User: The target is a bAvd-like domain-containing protein from Cyanophyceae.

Target sequence: MPIIERLPKIHKFSLGDRIINQLYDLLEGLIKAKYAKNKLPQLESLNTELDILRYQTRMLLDFNKISVERYEYAIKLLDEIGIELGGWIKKQREREK

Starting antibody Fv, numbered sequentially along each chain: VH: QVQLQESGPGLVKPSETLSLTCTVSGFPVNSNSLHWVRQAPGKGLEWLGVIFFDGRIHYNTPFTSRLTISVDTSKNQFSLKLSSVTAADTAVYYCARHNGAGFDHWGQGTLVTVSS VL: EIVLTQSPDFQSVTPKEKVTITCRASQSVGIYLHWYQQKPDQSPKLLIKHISTLDSGIPSRFSGSGSGTDFTLTINSLEAEDAATYYCQQVSQFPITFGQGTKLEIK

Model: All structures and binding changes here are computed predictions, not measurements.

User: What does heavy-chain R56Y do in CDR-H2?

Model: The modelled interface improves, making this the reference, the design to beat. Arginine forms a salt bridge with target D62 but sits near the similarly charged target R58. Tyrosine hydrogen-bonds to D62 and rests against target R58, L61 and Y71, probably relieving that repulsion.

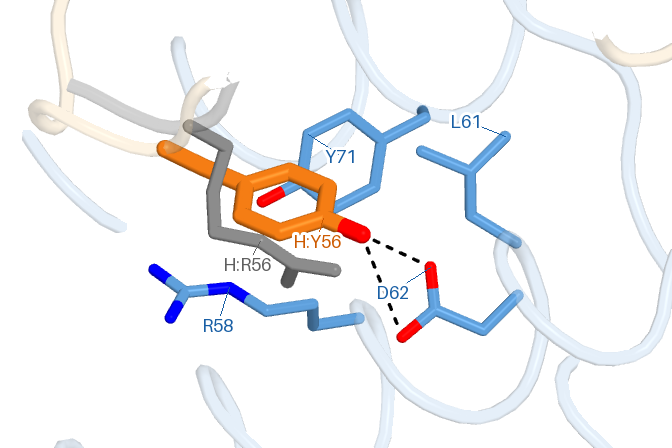
Heavy-chain R56Y, old side chain gray and new orange, with target R58, L61, D62 and Y71 in blue. These views use one predicted model apiece and draw its polar contacts as dashes; the description keeps to bonds found in a majority of the models.

User: What about light-chain Y32F+F94N?

Model: The pair is predicted to be neutral, so the reference stands. In CDR-L1, F32 loses the hydrogen bond to target S67 and touches target F13, E69 and R70. In CDR-L3, N94 trades nonpolar contact with target L61 and V68 for hydrogen bonds to target N64 and the nearby backbone.

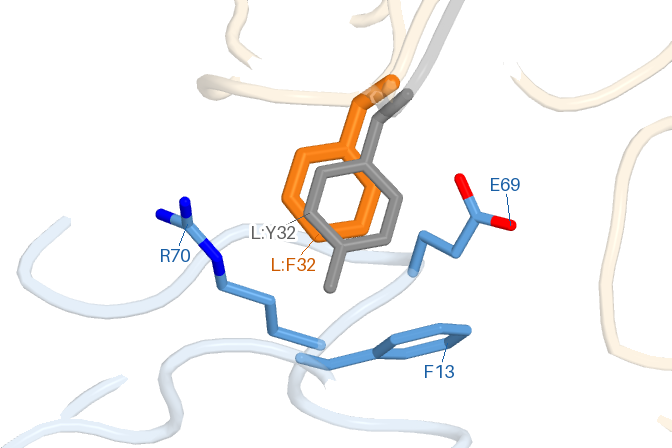
Light-chain Y32F with target F13, E69 and R70, the old binder overlaid on the new pose.

User: And heavy-chain S33A, in CDR-H1?

Model: Predicted binding is about the same, and serine stays. Alanine loses the side-chain hydrogen bond to target E72 but keeps the backbone one, so the hydroxyl appears dispensable.

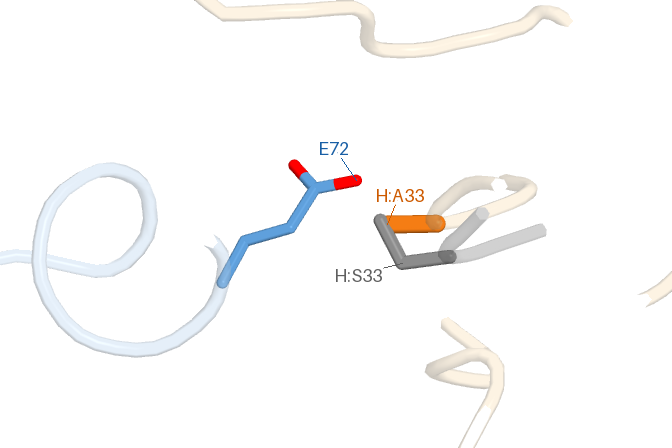
Heavy-chain S33A beside target E72.

User: How does light-chain F94L fare?

Model: It comes out ahead in the prediction and becomes the reference. Leucine meets target L61 and V68 just as phenylalanine does. The smaller side chain may fit this nonpolar patch better, though the contacts alone do not explain the gain.

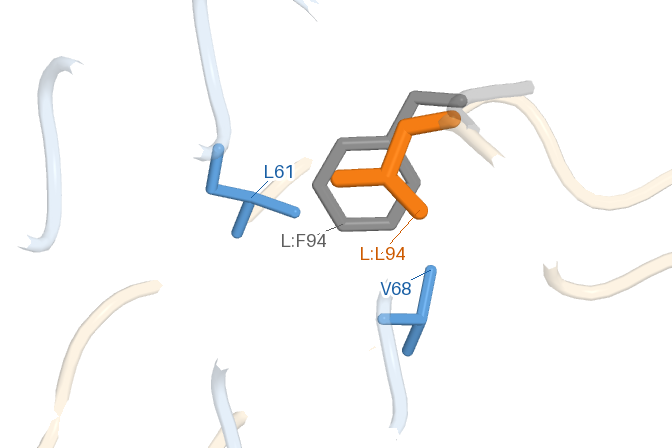
Light-chain F94L with target L61 and V68, the old binder overlaid on the new pose.

User: What happens with heavy-chain H98K, in CDR-H3?

Model: It is predicted to be neutral and is not kept. Lysine replaces hydrogen bonds to target E69 and E72 with salt bridges. However, heavy-chain G102 loses its backbone bond to E69 and light-chain I96 leaves target V68, possibly offsetting the charge pairing.

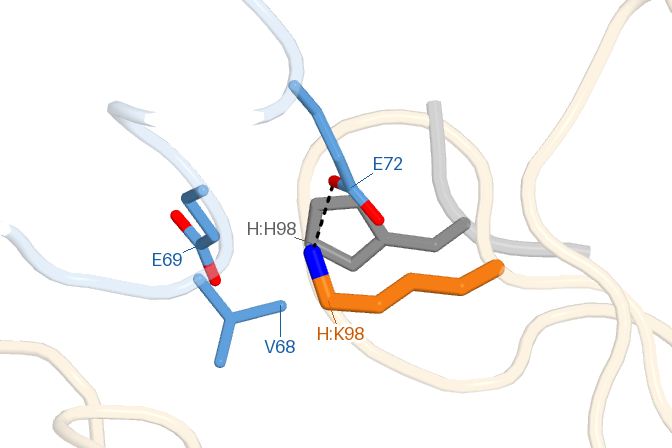
Heavy-chain H98K with target V68, E69 and E72.

User: And heavy-chain Y56Q + light-chain Y32L?

Model: Predicted binding is weaker, so both tyrosines stay. Q56 retains target R58 but loses target L61, D62 and Y71, while L32 retains target E69 but loses target S67 and R70. Backbone hydrogen bonds from heavy-chain G102 and light-chain V91 also disappear. Neither substitution can be blamed alone.

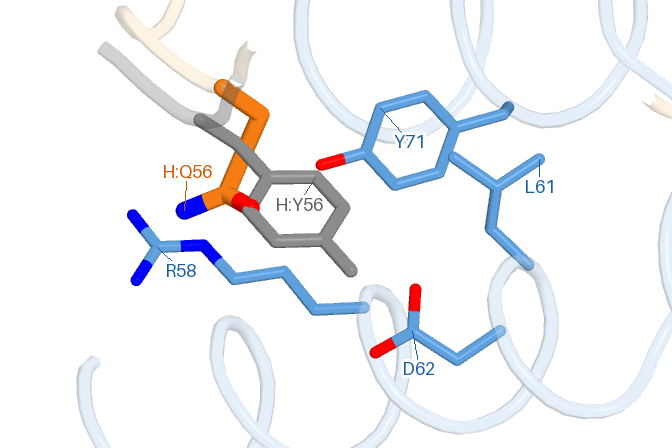
Heavy-chain Y56Q with target R58, L61, D62 and Y71.

User: What does heavy-chain F52R + light-chain S92R give?

Model: The modelled interface deteriorates sharply, and the reference holds. F52 lies against target L61, V68 and Y71, whereas S92 only grazes target I66, S67 and V68. The variant cannot be placed reliably, so its contacts are unknown. Burying a charge at heavy-chain 52 is a plausible cause, but this round does not isolate it.

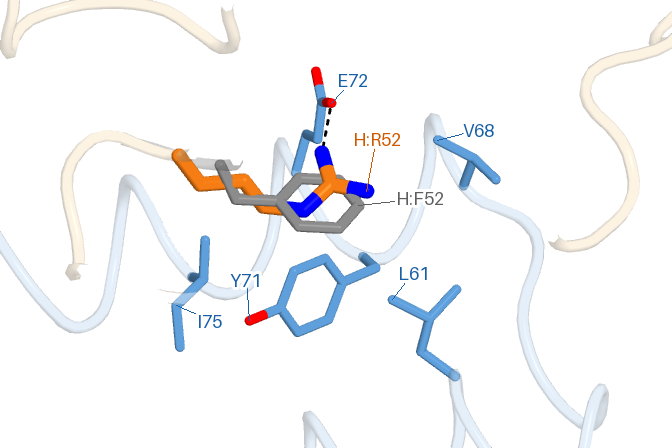
Heavy-chain F52R with target L61, V68, Y71, E72 and I75.

User: How about heavy-chain H58R+H98M?

Model: This variant is predicted to bind better and becomes the reference. In CDR-H2, histidine 58 scarcely reaches target D62, while arginine forms a salt bridge with it. M98 gives up hydrogen bonds to target E69 and E72 and lies against target V68 and E69. Either change could contribute.

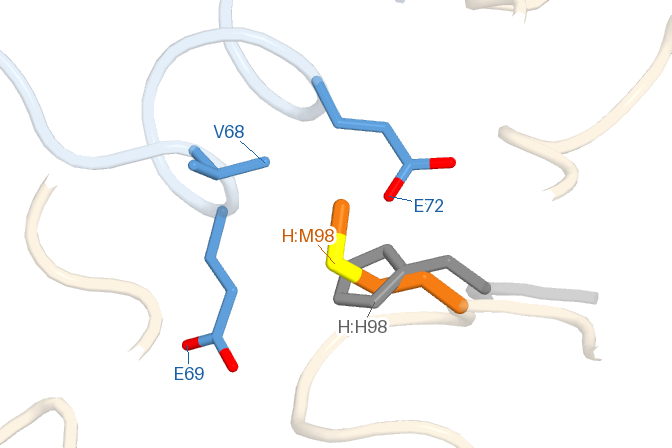
Heavy-chain H98M with target V68, E69 and E72.

User: What follows from heavy-chain Y56L?

Model: It comes out level in the prediction, so tyrosine remains. Leucine still touches target R58 and Y71 but loses target L61 and D62. With heavy-chain R58 now engaging D62, the tyrosine's hydrogen bond may be redundant.

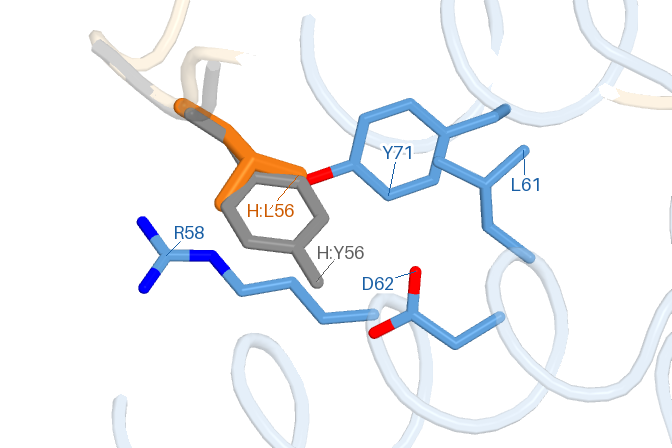
Heavy-chain Y56L with target R58, L61, D62 and Y71.

User: And heavy-chain D54N+G100A?

Model: Predicted binding hardly moves, and neither is kept. In CDR-H2, N54 loses the salt bridge to target R58 but still hydrogen-bonds to target Y71 and touches target I75. In CDR-H3, A100 stays marginal, like glycine. The salt bridge seems optional.

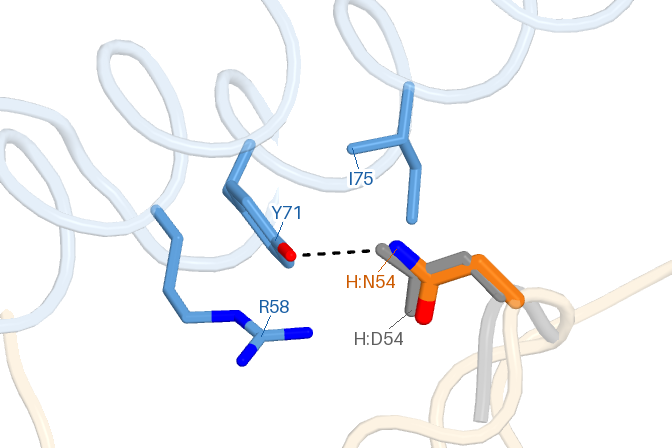
Heavy-chain D54N with target R58, Y71 and I75.

User: What does heavy-chain F53Y do in CDR-H2?

Model: The substitution is predicted to be neutral, leaving the reference unchanged. Both rings lie across target I75, K76 and D79. Tyrosine adds a hydrogen bond to D79, which may merely replace one with water.

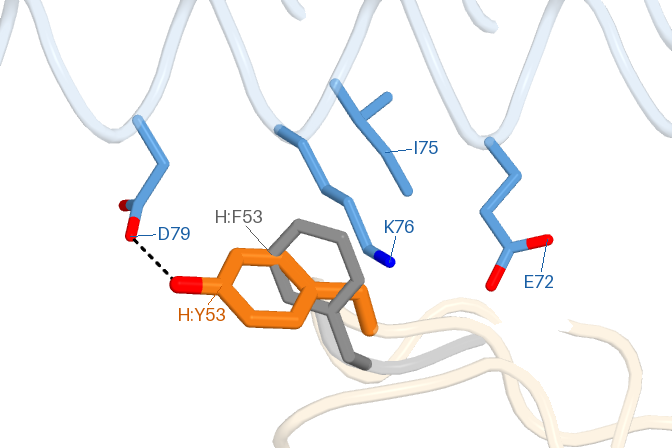
Heavy-chain F53Y with target E72, I75, K76 and D79.

User: What about heavy-chain M98H + light-chain Y32F?

Model: The modelled interface is about as good, and the reference stays. H98 regains its hydrogen bonds to target E69 and E72, although heavy-chain S33 loses its backbone bond to E72. F32 keeps tyrosine's contacts with target S67, E69 and R70. This hints that H58R matters more than H98M in their joint gain, though Y32F clouds the comparison.

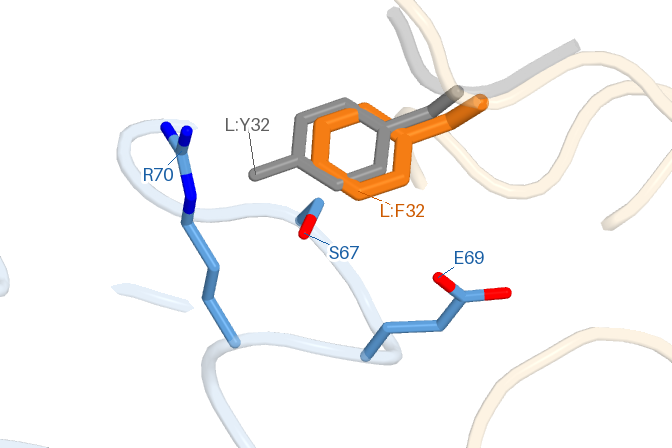
Light-chain Y32F with target S67, E69 and R70.

User: How does heavy-chain F53E compare?

Model: It is predicted to bind about equally and is not adopted. Glutamate loses the ring's contact with target D79 and forms a salt bridge with target K76, but also approaches the acidic target E72. Attraction and repulsion may cancel.

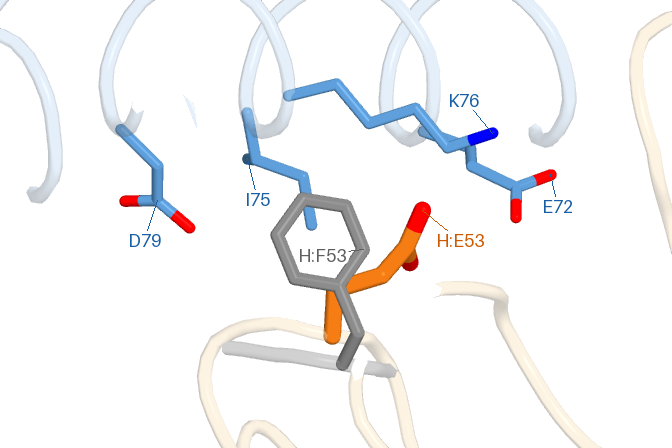
Heavy-chain F53E with target E72, I75, K76 and D79.

User: And light-chain V91T, in CDR-L3?

Model: Predicted binding holds steady, so valine stays. The similarly shaped threonine adds a hydrogen bond to target E69 and preserves the backbone-to-backbone bond with target V68. Since E69 already has several partners, another may add little.

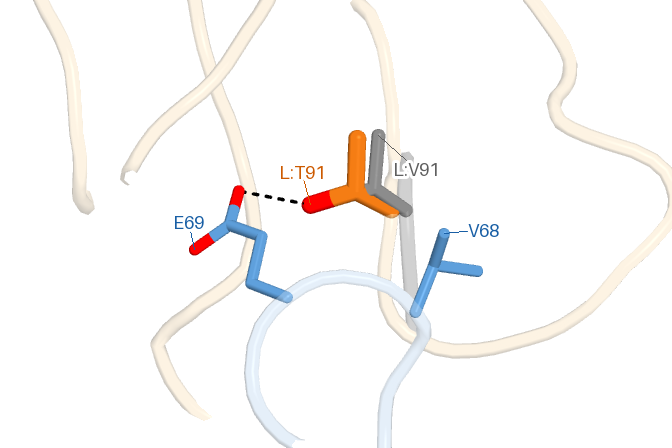
Light-chain V91T with target V68 and E69.

User: What happens with heavy-chain F53Q?

Model: It comes out even in the prediction and is set aside. Glutamine keeps contact with target I75, loses target K76 and D79, and hydrogen-bonds to the backbone of target E72. An aromatic ring appears unnecessary here.

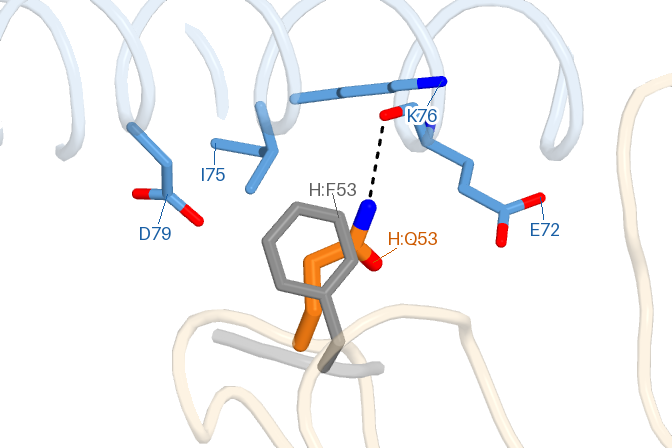
Heavy-chain F53Q with target E72, I75, K76 and D79.

User: How about heavy-chain N32R+Y56Q?

Model: Together they are predicted to be neutral, and neither carries forward. In CDR-H1, N32 only brushes target E72, while arginine sits near the positive target K76. Q56 keeps only its contact with target R58, and heavy-chain D54 loses its salt bridge. The contacts do not explain why this is tolerated.

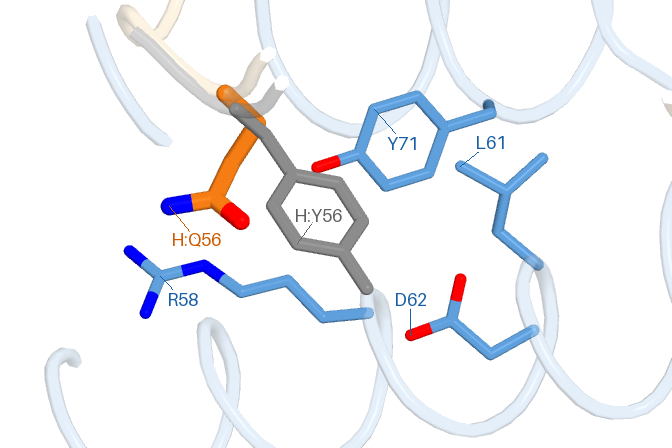
Heavy-chain Y56Q with target R58, L61, D62 and Y71.

User: What does heavy-chain S33A+F53S give?

Model: Predicted binding is stronger, and this becomes the reference. S53 gives up the ring's contacts with target I75, K76 and D79 and hydrogen-bonds to target E72 through both backbone and side chain. A33 loses its hydroxyl but keeps its backbone bond, and both it and heavy-chain F52 now press against E72. Smaller residues may let the loops settle around that glutamate. S33A alone is neutral in an earlier background, but F53S is never tested alone.

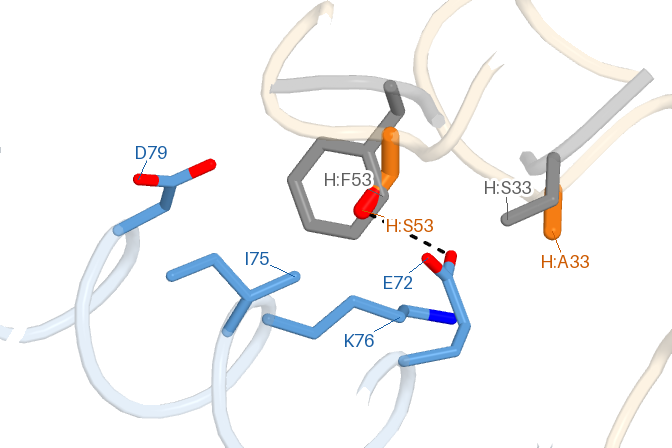
Heavy-chain S33A+F53S with target E72, I75, K76 and D79.

User: And heavy-chain F52G?

Model: It is predicted to be deleterious, so phenylalanine stays. The ring covers target L61, V68, Y71 and E72, whereas glycine hardly reaches E72. Heavy-chain A33 loses its backbone bond, and heavy-chain Y56 switches its hydrogen bond from target D62 to E72. The ring probably both fills the nonpolar patch and positions its neighbors.

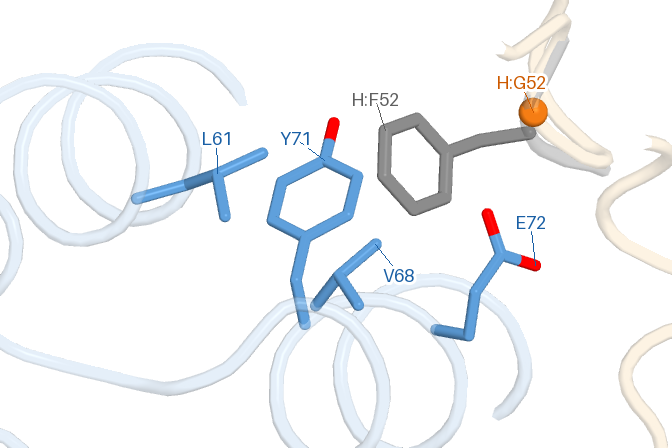
Heavy-chain F52G with target L61, V68, Y71 and E72.

User: Which design ranks highest, and what does this target want?

Model: The best combines heavy-chain S33A+F53S+R56Y+H58R+H98M with light-chain F94L, and is predicted to bind far better than the start.

Its sequence: VH: QVQLQESGPGLVKPSETLSLTCTVSGFPVNSNALHWVRQAPGKGLEWLGVIFSDGYIRYNTPFTSRLTISVDTSKNQFSLKLSSVTAADTAVYYCARMNGAGFDHWGQGTLVTVSS VL: EIVLTQSPDFQSVTPKEKVTITCRASQSVGIYLHWYQQKPDQSPKLLIKHISTLDSGIPSRFSGSGSGTDFTLTINSLEAEDAATYYCQQVSQLPITFGQGTKLEIK

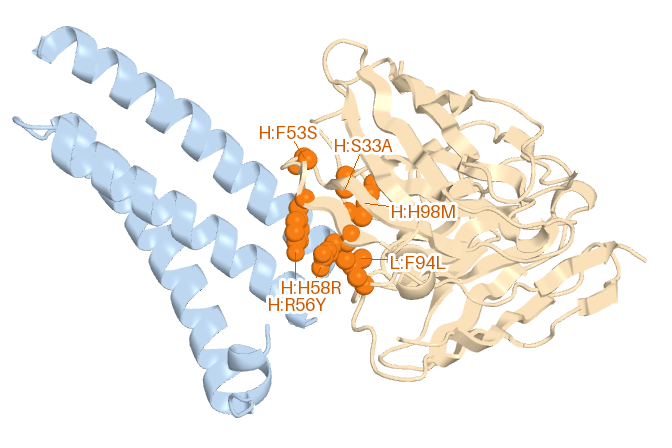
The whole final complex, target pale blue and binder pale orange, with side chains that differ from the start as orange spheres.

The predictions favor nonpolar cover over target L61, V68 and Y71: phenylalanine at heavy-chain 52, leucine at light-chain 94, and an uncharged residue such as tyrosine or leucine at heavy-chain 56.

Around that patch, they favor partners for the target's acidic residues. Heavy-chain R58 pairs with target D62, and the small heavy-chain A33 and S53 hydrogen-bond to target E72. Light-chain H34 and H50 and the heavy-chain G102 backbone hold target E69, though these positions are never varied. Heavy-chain 98 accepts histidine, lysine or methionine.

The predictions argue against stripping the ring from heavy-chain 52, placing arginines at heavy-chain 52 and light-chain 92 together, putting arginine at heavy-chain 56 beside target R58, or removing the rings at heavy-chain 56 and light-chain 32 at once. An extra hydrogen bond or salt bridge alone often leaves predicted binding unchanged.